Antibody edits against Probable zinc-binding domain-containing protein

Target, whose residues are written without a prefix: MSTGGHSVSYQDKTIKCRDCGQDFVFSASEQQFFAEKGFTNEPKRCPTCRRAKRDSTSSAQGNQRTW

Starting Fv, with heavy (H:) and light (L:) chains each numbered sequentially: VH: EVKLEESGAELVRPGASVTLSCAASGYDFTYYANHWVKQPPVGGLEWIGTLYLAEGRLAYNQNFKGRATLTADKSSSTAYMELRSLTSEDSAVYYCTRSKGGGFFSDGDHVMAYWGQGTSVTVSS VL: DIQMTQSPSSLSASLGGKVTITCQSSQDLSYDLGWYQHKPGKGPRLLIHYTDELAPDIPSRFSGSGSGRDYSFSISNLEPEDTATYYCLQTQSEPYTFGAGTKLELK

Here is the predicted structure of the unmutated complex.
Amino acid sequence: MSTGGHSVSYQDKTIKCRDCGQDFVFSASEQQFFAEKGFTNEPKRCPTCRRAKRDSTSSAQGNQRTW
Amino acid sequence: EVKLEESGAELVRPGASVTLSCAASGYDFTYYANHWVKQPPVGGLEWIGTLYLAEGRLAYNQNFKGRATLTADKSSSTAYMELRSLTSEDSAVYYCTRSKGGGFFSDGDHVMAYWGQGTSVTVSS
Amino acid sequence: DIQMTQSPSSLSASLGGKVTITCQSSQDLSYDLGWYQHKPGKGPRLLIHYTDELAPDIPSRFSGSGSGRDYSFSISNLEPEDTATYYCLQTQSEPYTFGAGTKLELK
């Protein structure tokens, strides 16, 4: 139960991707999810660059999926 | 409060195996990647491997040549590392740490802000 | 695999002064580099992530910069508590690799 009289609300936020320079939206619902999961860092990469980074990391290392 | 609590010190013989544990609390364990890092008595830090719980993916440093096995028990929020075929070169402090999980939620920079206290492993005859 | 060449391996500095530590990677990084402080008996402490972003509760006298293959970390207004070993860590690709470390001693 909150002790304050305020609820937290989020608004869509525009962030510039440091990898490609394009703006992307960090949506209100994503911000709420981050808060719920305790993710304290905002995204630094747009979804496209995030995916490219994940794909590059996995292929380079000989990925295992058996656990 | 986020906490990673590692298992106690181990004294083992060459050729044996050891399993270290890292009990997580204060956060949603399955949304974070778990990493293991070696600190030998001489020399610097070395990454051993990562369990990306959200993706169900494992990655290992080839220097551990399949001697390391990373697992987790989601019901107890505990990560494990088994090291097999131990030699004196494996005597070290072993840390567990976490970063924001893999997949869509990760920026791939793996910010390791929370660390266990370390587990000392001594391999001697 | 990405090799990280960290220098210097050790240094001594005076209280109130400034030091700079460098890491050079064998391949271009996309800002996926952090700086960590390590003291005996404790786990490493994150200082800087994403090349130049301070971790929560880290004083602004710590800073980072760099791009491509060349990365720098600085501590200004040195305090006795800064005696430690410092590491860069690249997380661009697996295997993740640390620099060899820089042992800093304050006088």

All structures and binding effects here came from computation, not from measurement.

1. With L:D32N, the binder was predicted to bind the target less readily than the starting design, which remained the baseline. The CDR-L1 aspartate had formed salt bridges with the target's R45 and K53, whereas the asparagine mutant could not be placed reliably on the target. The two side chains have nearly the same shape, so the charge probably mattered.

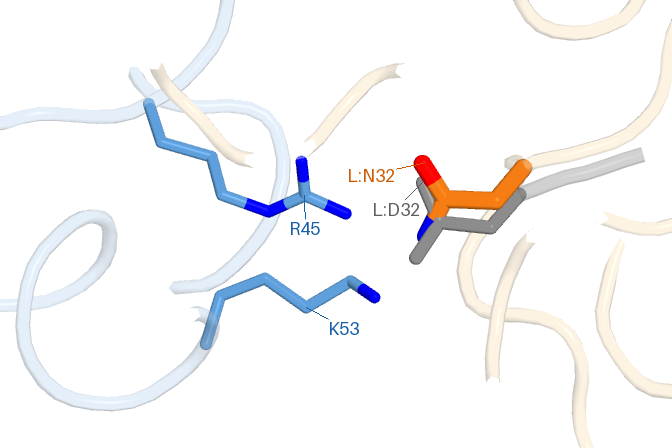
L:D32N beside R45 and K53, with the old side chain gray, the new one orange and target residues blue. Throughout, dashed lines are the polar contacts of just the one model drawn; the text counts only contacts that most of the models share.

2. The mutant bearing H:K100D/H:F105Y/H:G108D, all in CDR-H3, outperformed the baseline in predicted binding and replaced it. H:K100 had touched F39 and bonded to the N41 backbone, and H:G108 had made a backbone hydrogen bond to K53. Both new aspartates hydrogen-bonded to N41. H:F105 had rested against F33 and F39, while the tyrosine lay along the helical residues E30, F33 and F34, its backbone bonding to R50. Added negative charge plausibly suited this basic surface, but no single edit could be credited.

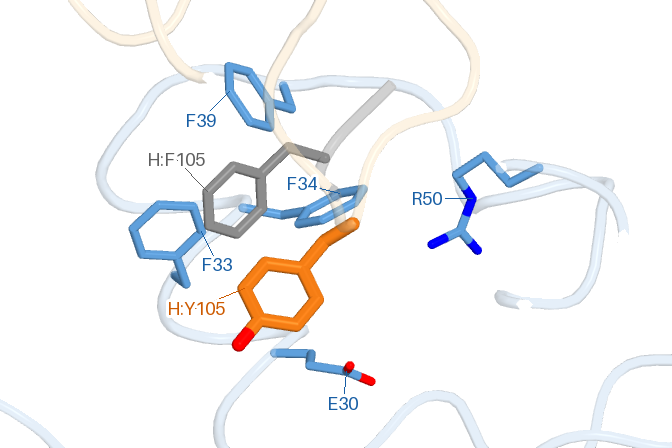
H:F105Y with E30, F33, F34, F39 and R50.

3. As for H:Y105F/H:D109E/L:P95G, predicted binding ended up worse, and the edits were dropped. The phenylalanine kept none of the tyrosine's contacts consistently. H:E109 lay against K44, giving up the aspartate's salt bridge to R54, and L:G95 in CDR-L3 only grazed Q61, where the proline had made no lasting contact. The bond from H:D100 to N41 also went, so the cost may have come from a wider rearrangement of CDR-H3.

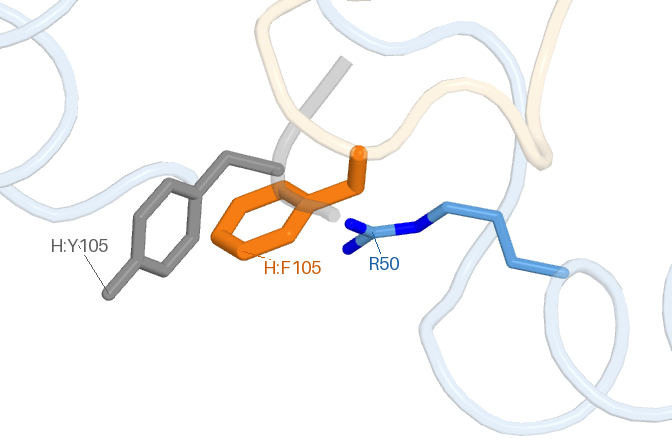
H:Y105F near R50, with the old binder superimposed on the new pose.

4. Introducing H:Y31W/L:T91W/L:E94H gave a looser predicted partner, which was set aside. In CDR-H1, tryptophan met the same F33, K37 and F39 as tyrosine had. In CDR-L3, L:W91 kept the backbone bond to K53, and L:H94 added a bond to the backbone of T57, which the glutamate had only touched. The extra bulk reached no new partners and H:Y105 lost E30, but the contacts did not single out a cause.

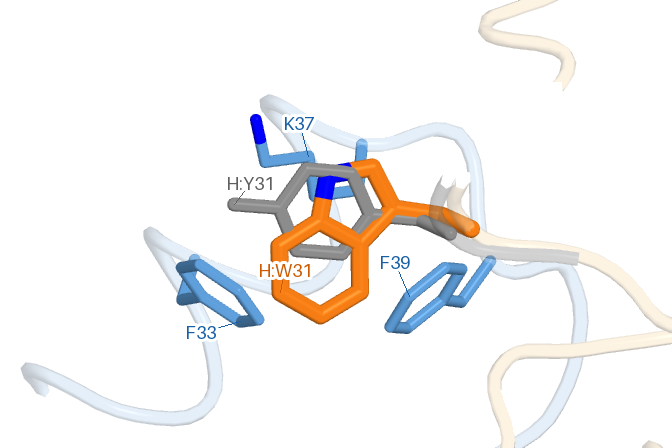
H:Y31W with F33, K37 and F39.

5. Computed binding by the H:D107L mutant trailed the baseline, which stood. This CDR-H3 aspartate had nestled among P43, K44, R45 and R50, hydrogen-bonding to the K44 and R45 backbone and forming a salt bridge with R50. Leucine kept only the contact with P43, and nearby backbone bonds to R50 and R54 disappeared. The site appeared to need a carboxylate, able both to accept backbone hydrogen bonds and to balance the arginine.

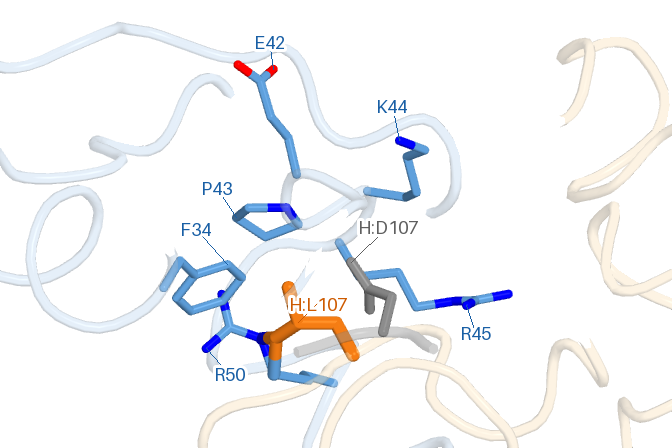
H:D107L among P43, K44, R45 and R50.

6. Carrying H:D108Y, the binder was expected to engage the target less readily, and the aspartate was retained. The tyrosine left N41 to lie against K53 and R54, with a backbone bond to K53. The binder settled differently, and H:D100 also lost N41. A large ring probably could not stand in for the compact acceptor beside that asparagine.

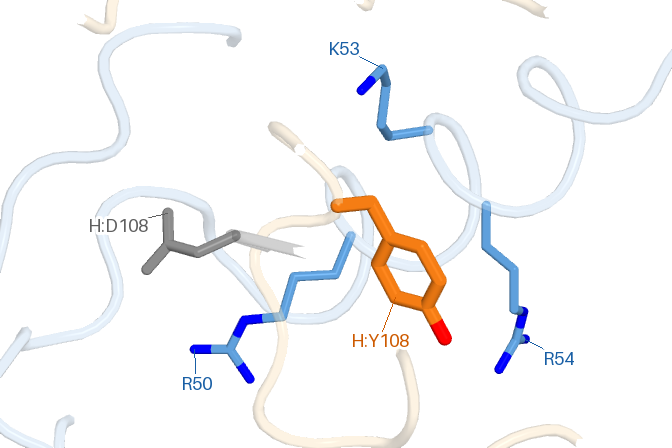
H:D108Y near R50, K53 and R54, with the old binder superimposed on the new pose.

7. The H:G102M mutant underperformed the baseline in the predictions and was not kept. Glycine in CDR-H3 had only brushed F39, whereas methionine reached F33, F34, K37 and F39, a chemically sensible home for it. However, H:Y32 lost its bond to the K37 backbone, and H:G103 and H:F104 lost theirs to R54 and R50. The loop may have needed glycine's small size or flexibility more than extra hydrophobic contact.

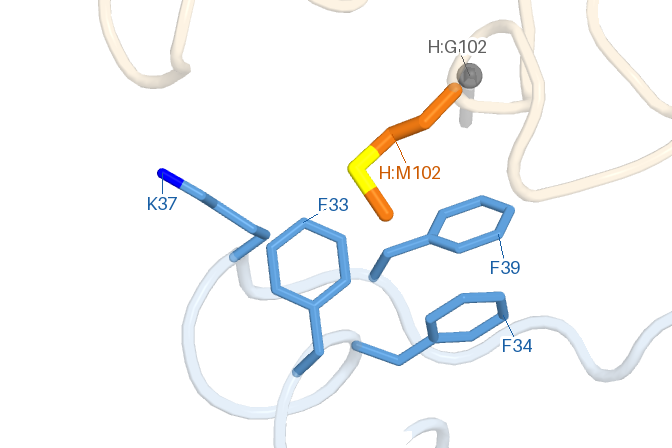
H:G102M with F33, F34, K37 and F39.

8. With H:G102R/H:D107S/H:D108S, predicted binding came out far worse, leaving the baseline unchanged. Arginine did no more than glycine at F39. H:S107 merely skimmed R45 in place of the aspartate's whole network, H:S108 let go of N41, and the binder moved on the target. Removing acids while adding a base was probably a poor match for this positive surface, though the edits' shares could not be separated.

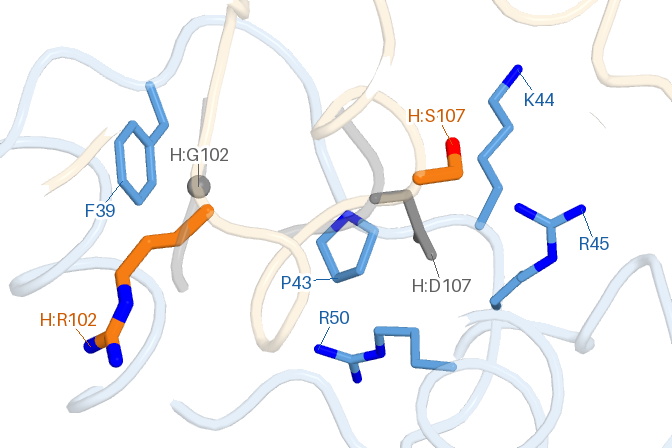
H:D107S and H:G102R with F39, P43, K44, R45 and R50.

9. Engineering in H:D28Y made a tighter predicted partner, which became the baseline. The CDR-H1 aspartate had both touched K37 and formed a salt bridge with it, and tyrosine kept only the packing. A ring can cover a lysine's aliphatic stem, and an exposed salt bridge is often worth little, but the contacts alone did not explain the gain.

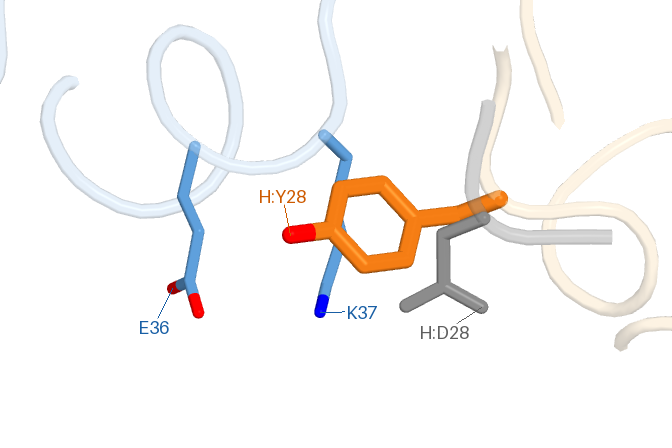
H:D28Y beside E36 and K37.

10. Predicted binding by the H:G56Y/H:R57Y/H:G103S mutant fell far behind the baseline, and it was discarded. In CDR-H2, H:Y56 leaned on W67, which glycine had only approached, while H:Y57 gave up the arginine's contact with N63 for glancing ones with T57 and R65. H:S103 lost the glycine's backbone bond to R54. Replacing glycines may have strained both loops, and H:Y31 also parted from F33.

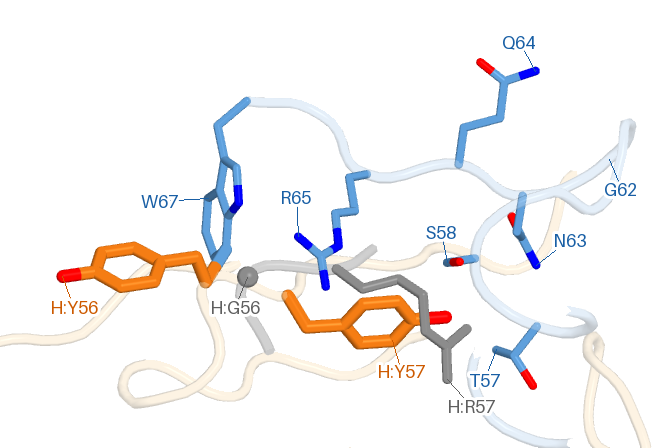
H:R57Y and H:G56Y with T57, N63, Q64, R65 and W67.

11. Given H:F104P, the binder was predicted to bind about as before, and the edit was not adopted. Both residues hydrogen-bonded to R50 through the backbone, presumably by the carbonyl, which proline retains. The phenyl ring therefore seemed to contribute little at this point in CDR-H3.

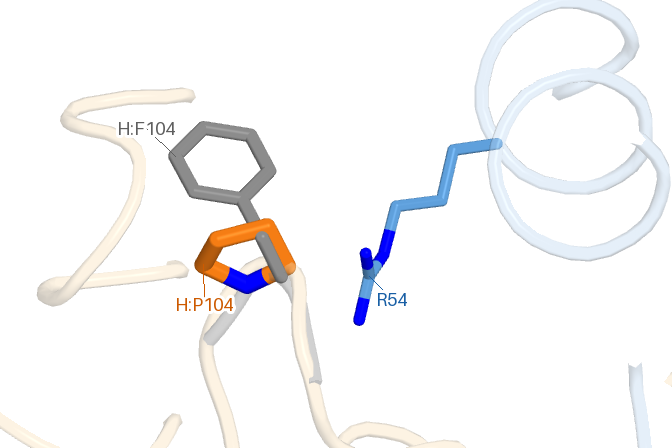
H:F104P near R54.

12. The mutant bearing L:Y50Q performed far below the baseline in computed binding and was dropped. The CDR-L2 tyrosine had lain against K44. Glutamine kept that contact and added side-chain and backbone bonds to R18, but L:Y31 lost its hold on D19, K44 and R45. The ring may have supported the neighbouring tyrosine's position, a role the new polar contacts did not replace.

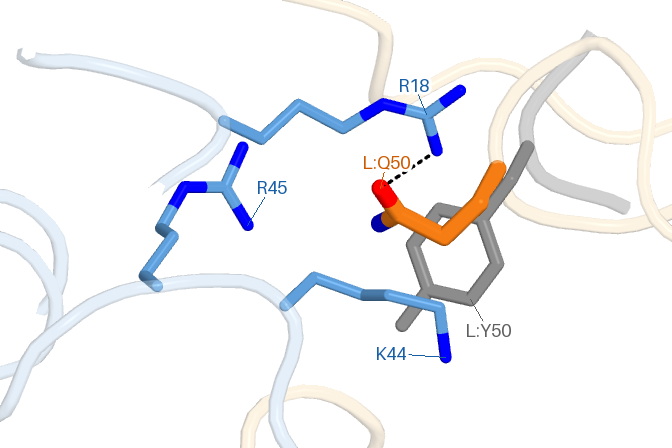
L:Y50Q with R18, K44 and R45.

13. For H:D100E/H:F104P/L:Y31F, predicted binding ended up about the same, so the baseline stayed. Glutamate still bonded to N41, and H:P104 touched F33 instead of bonding to R50. L:F31 in CDR-L1 kept the packing against R18, K44 and R45 but lost the hydrogen bonds to D19 and R45, while L:S30 picked up D19. The ring seemed to matter more than its hydroxyl, although opposing effects could have cancelled.

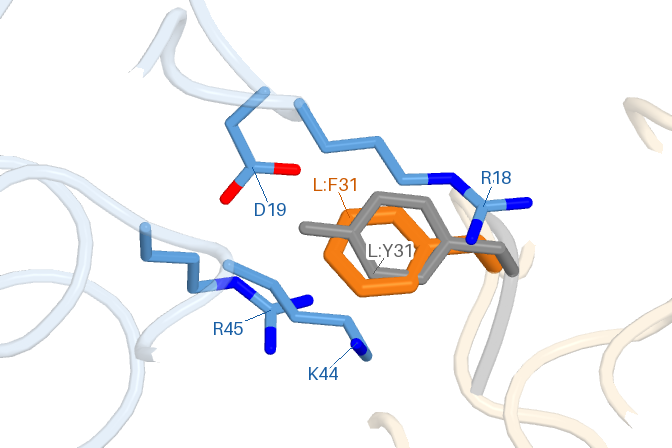
L:Y31F with R18, D19, K44 and R45.

14. Building in H:Y105F/H:D109E/L:E94P produced a looser predicted partner, which was not pursued. This time phenylalanine kept F33, F34 and the backbone bond to R50, losing only E30. H:E109 remained marginal to R54, and L:P94 touched T57 as glutamate had. L:Y31 again came away from D19, K44 and R45. The heavy-chain pair was shared with mutant 3, making it suspect, but neither edit was tested alone.

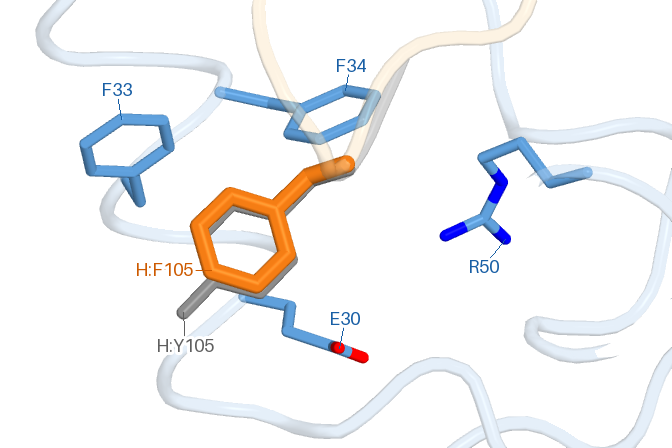
H:Y105F with E30, F33, F34 and R50.

15. Modelled binding by the H:L58V/H:G103R/L:T91I mutant lagged far behind the baseline, which was kept. The CDR-H2 leucine had touched Q64 and T66 and paired backbones with Q64, all of which valine lost. H:R103 gave up the backbone bond to R54 and scarcely reached F39, while L:I91 preserved the backbone bond to K53. As in mutant 10, replacing H:G103 accompanied a large drop without being isolated as its cause.

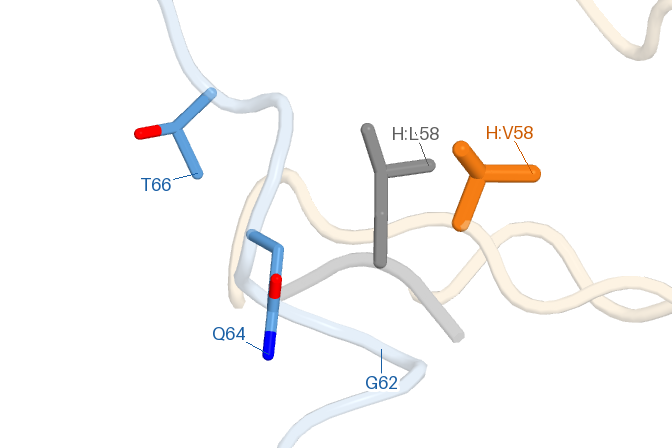
H:L58V near G62, Q64 and T66.

16. Once it carried H:S106P, the binder was predicted to bind far less readily, and serine was retained. Serine had touched F39 and made a backbone bond to R54, whereas proline only rested against R54. H:F104 and H:Y105 both lost their backbone bonds to R50. Proline's constrained backbone, tolerated at H:104, probably distorted CDR-H3 here.

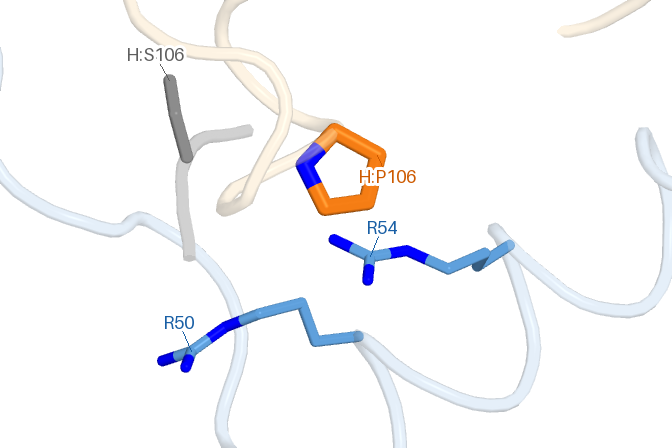
H:S106P near R50 and R54, with the old binder superimposed on the new pose.

17. The L:E94T mutant outperformed the baseline in predicted binding and took its place. Threonine kept the contact with T57 and added a backbone-to-backbone bond with S56. H:R57 also bonded to the T57 backbone, despite coming near the like-charged R54, while the bonds from H:Y32 to G38 and H:G103 to R54 lapsed. A short polar side chain may have let CDR-L3 sit closer to the end of this helix.

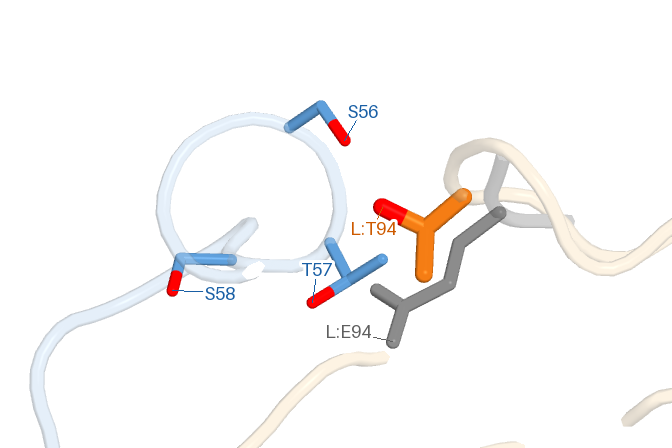
L:E94T with S56, T57 and S58.

18. As for L:Q92R, the mutant was predicted to bind worse, and glutamine stayed. Arginine preserved the CDR-L3 backbone bond to S56 and formed a salt bridge with D19, but it also brought positive charge close to R45. L:Y31 lost D19, K44 and R45. Repulsion and the disturbed tyrosine probably outweighed the new ion pair.

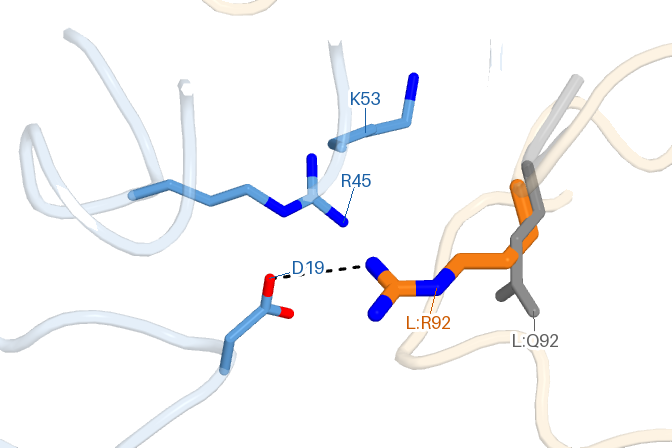
L:Q92R with D19, R45 and K53.

The best design was mutant 17, carrying H:D28Y/H:K100D/H:F105Y/H:G108D/L:E94T. It was predicted to bind far better than the start, with moderate confidence in the modelled interface.

Its sequence: VH: EVKLEESGAELVRPGASVTLSCAASGYYFTYYANHWVKQPPVGGLEWIGTLYLAEGRLAYNQNFKGRATLTADKSSSTAYMELRSLTSEDSAVYYCTRSDGGGFYSDDDHVMAYWGQGTSVTVSS VL: DIQMTQSPSSLSASLGGKVTITCQSSQDLSYDLGWYQHKPGKGPRLLIHYTDELAPDIPSRFSGSGSGRDYSFSISNLEPEDTATYYCLQTQSTPYTFGAGTKLELK

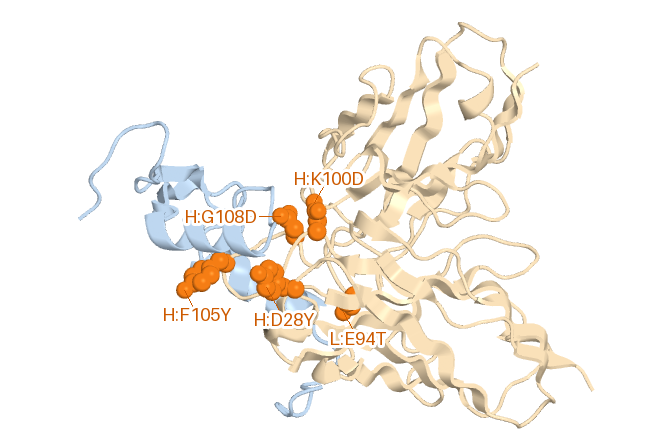
The final complex, with the target pale blue, the binder pale orange and side chains that differ from the start as orange spheres.

Against this target, the predictions favored carboxylates facing the basic surface: H:D107 at the K44 and R45 backbone and R50, and L:D32 between R45 and K53. N41 suited acidic hydrogen-bond acceptors, aspartate at H:108 and apparently either acid at H:100. Aromatic residues were favored at H:28 against K37, H:31 against F33 and F39, H:105 against E30 and F34, and L:31 and L:50 around K44. Threonine at L:94 suited S56 and T57, and the CDR-H2 leucines covered W67, though their contribution was never isolated.

The predictions argued against removing the charge at L:32 or H:107, adding bulk at H:102 or H:108, placing proline at H:106, or putting arginine at L:92 near R45. On weaker evidence, they also favored keeping glycine at H:103. New contacts were generally not worth having when they came at the expense of the CDR-H3 backbone bonds to R50 or the packing of L:Y31.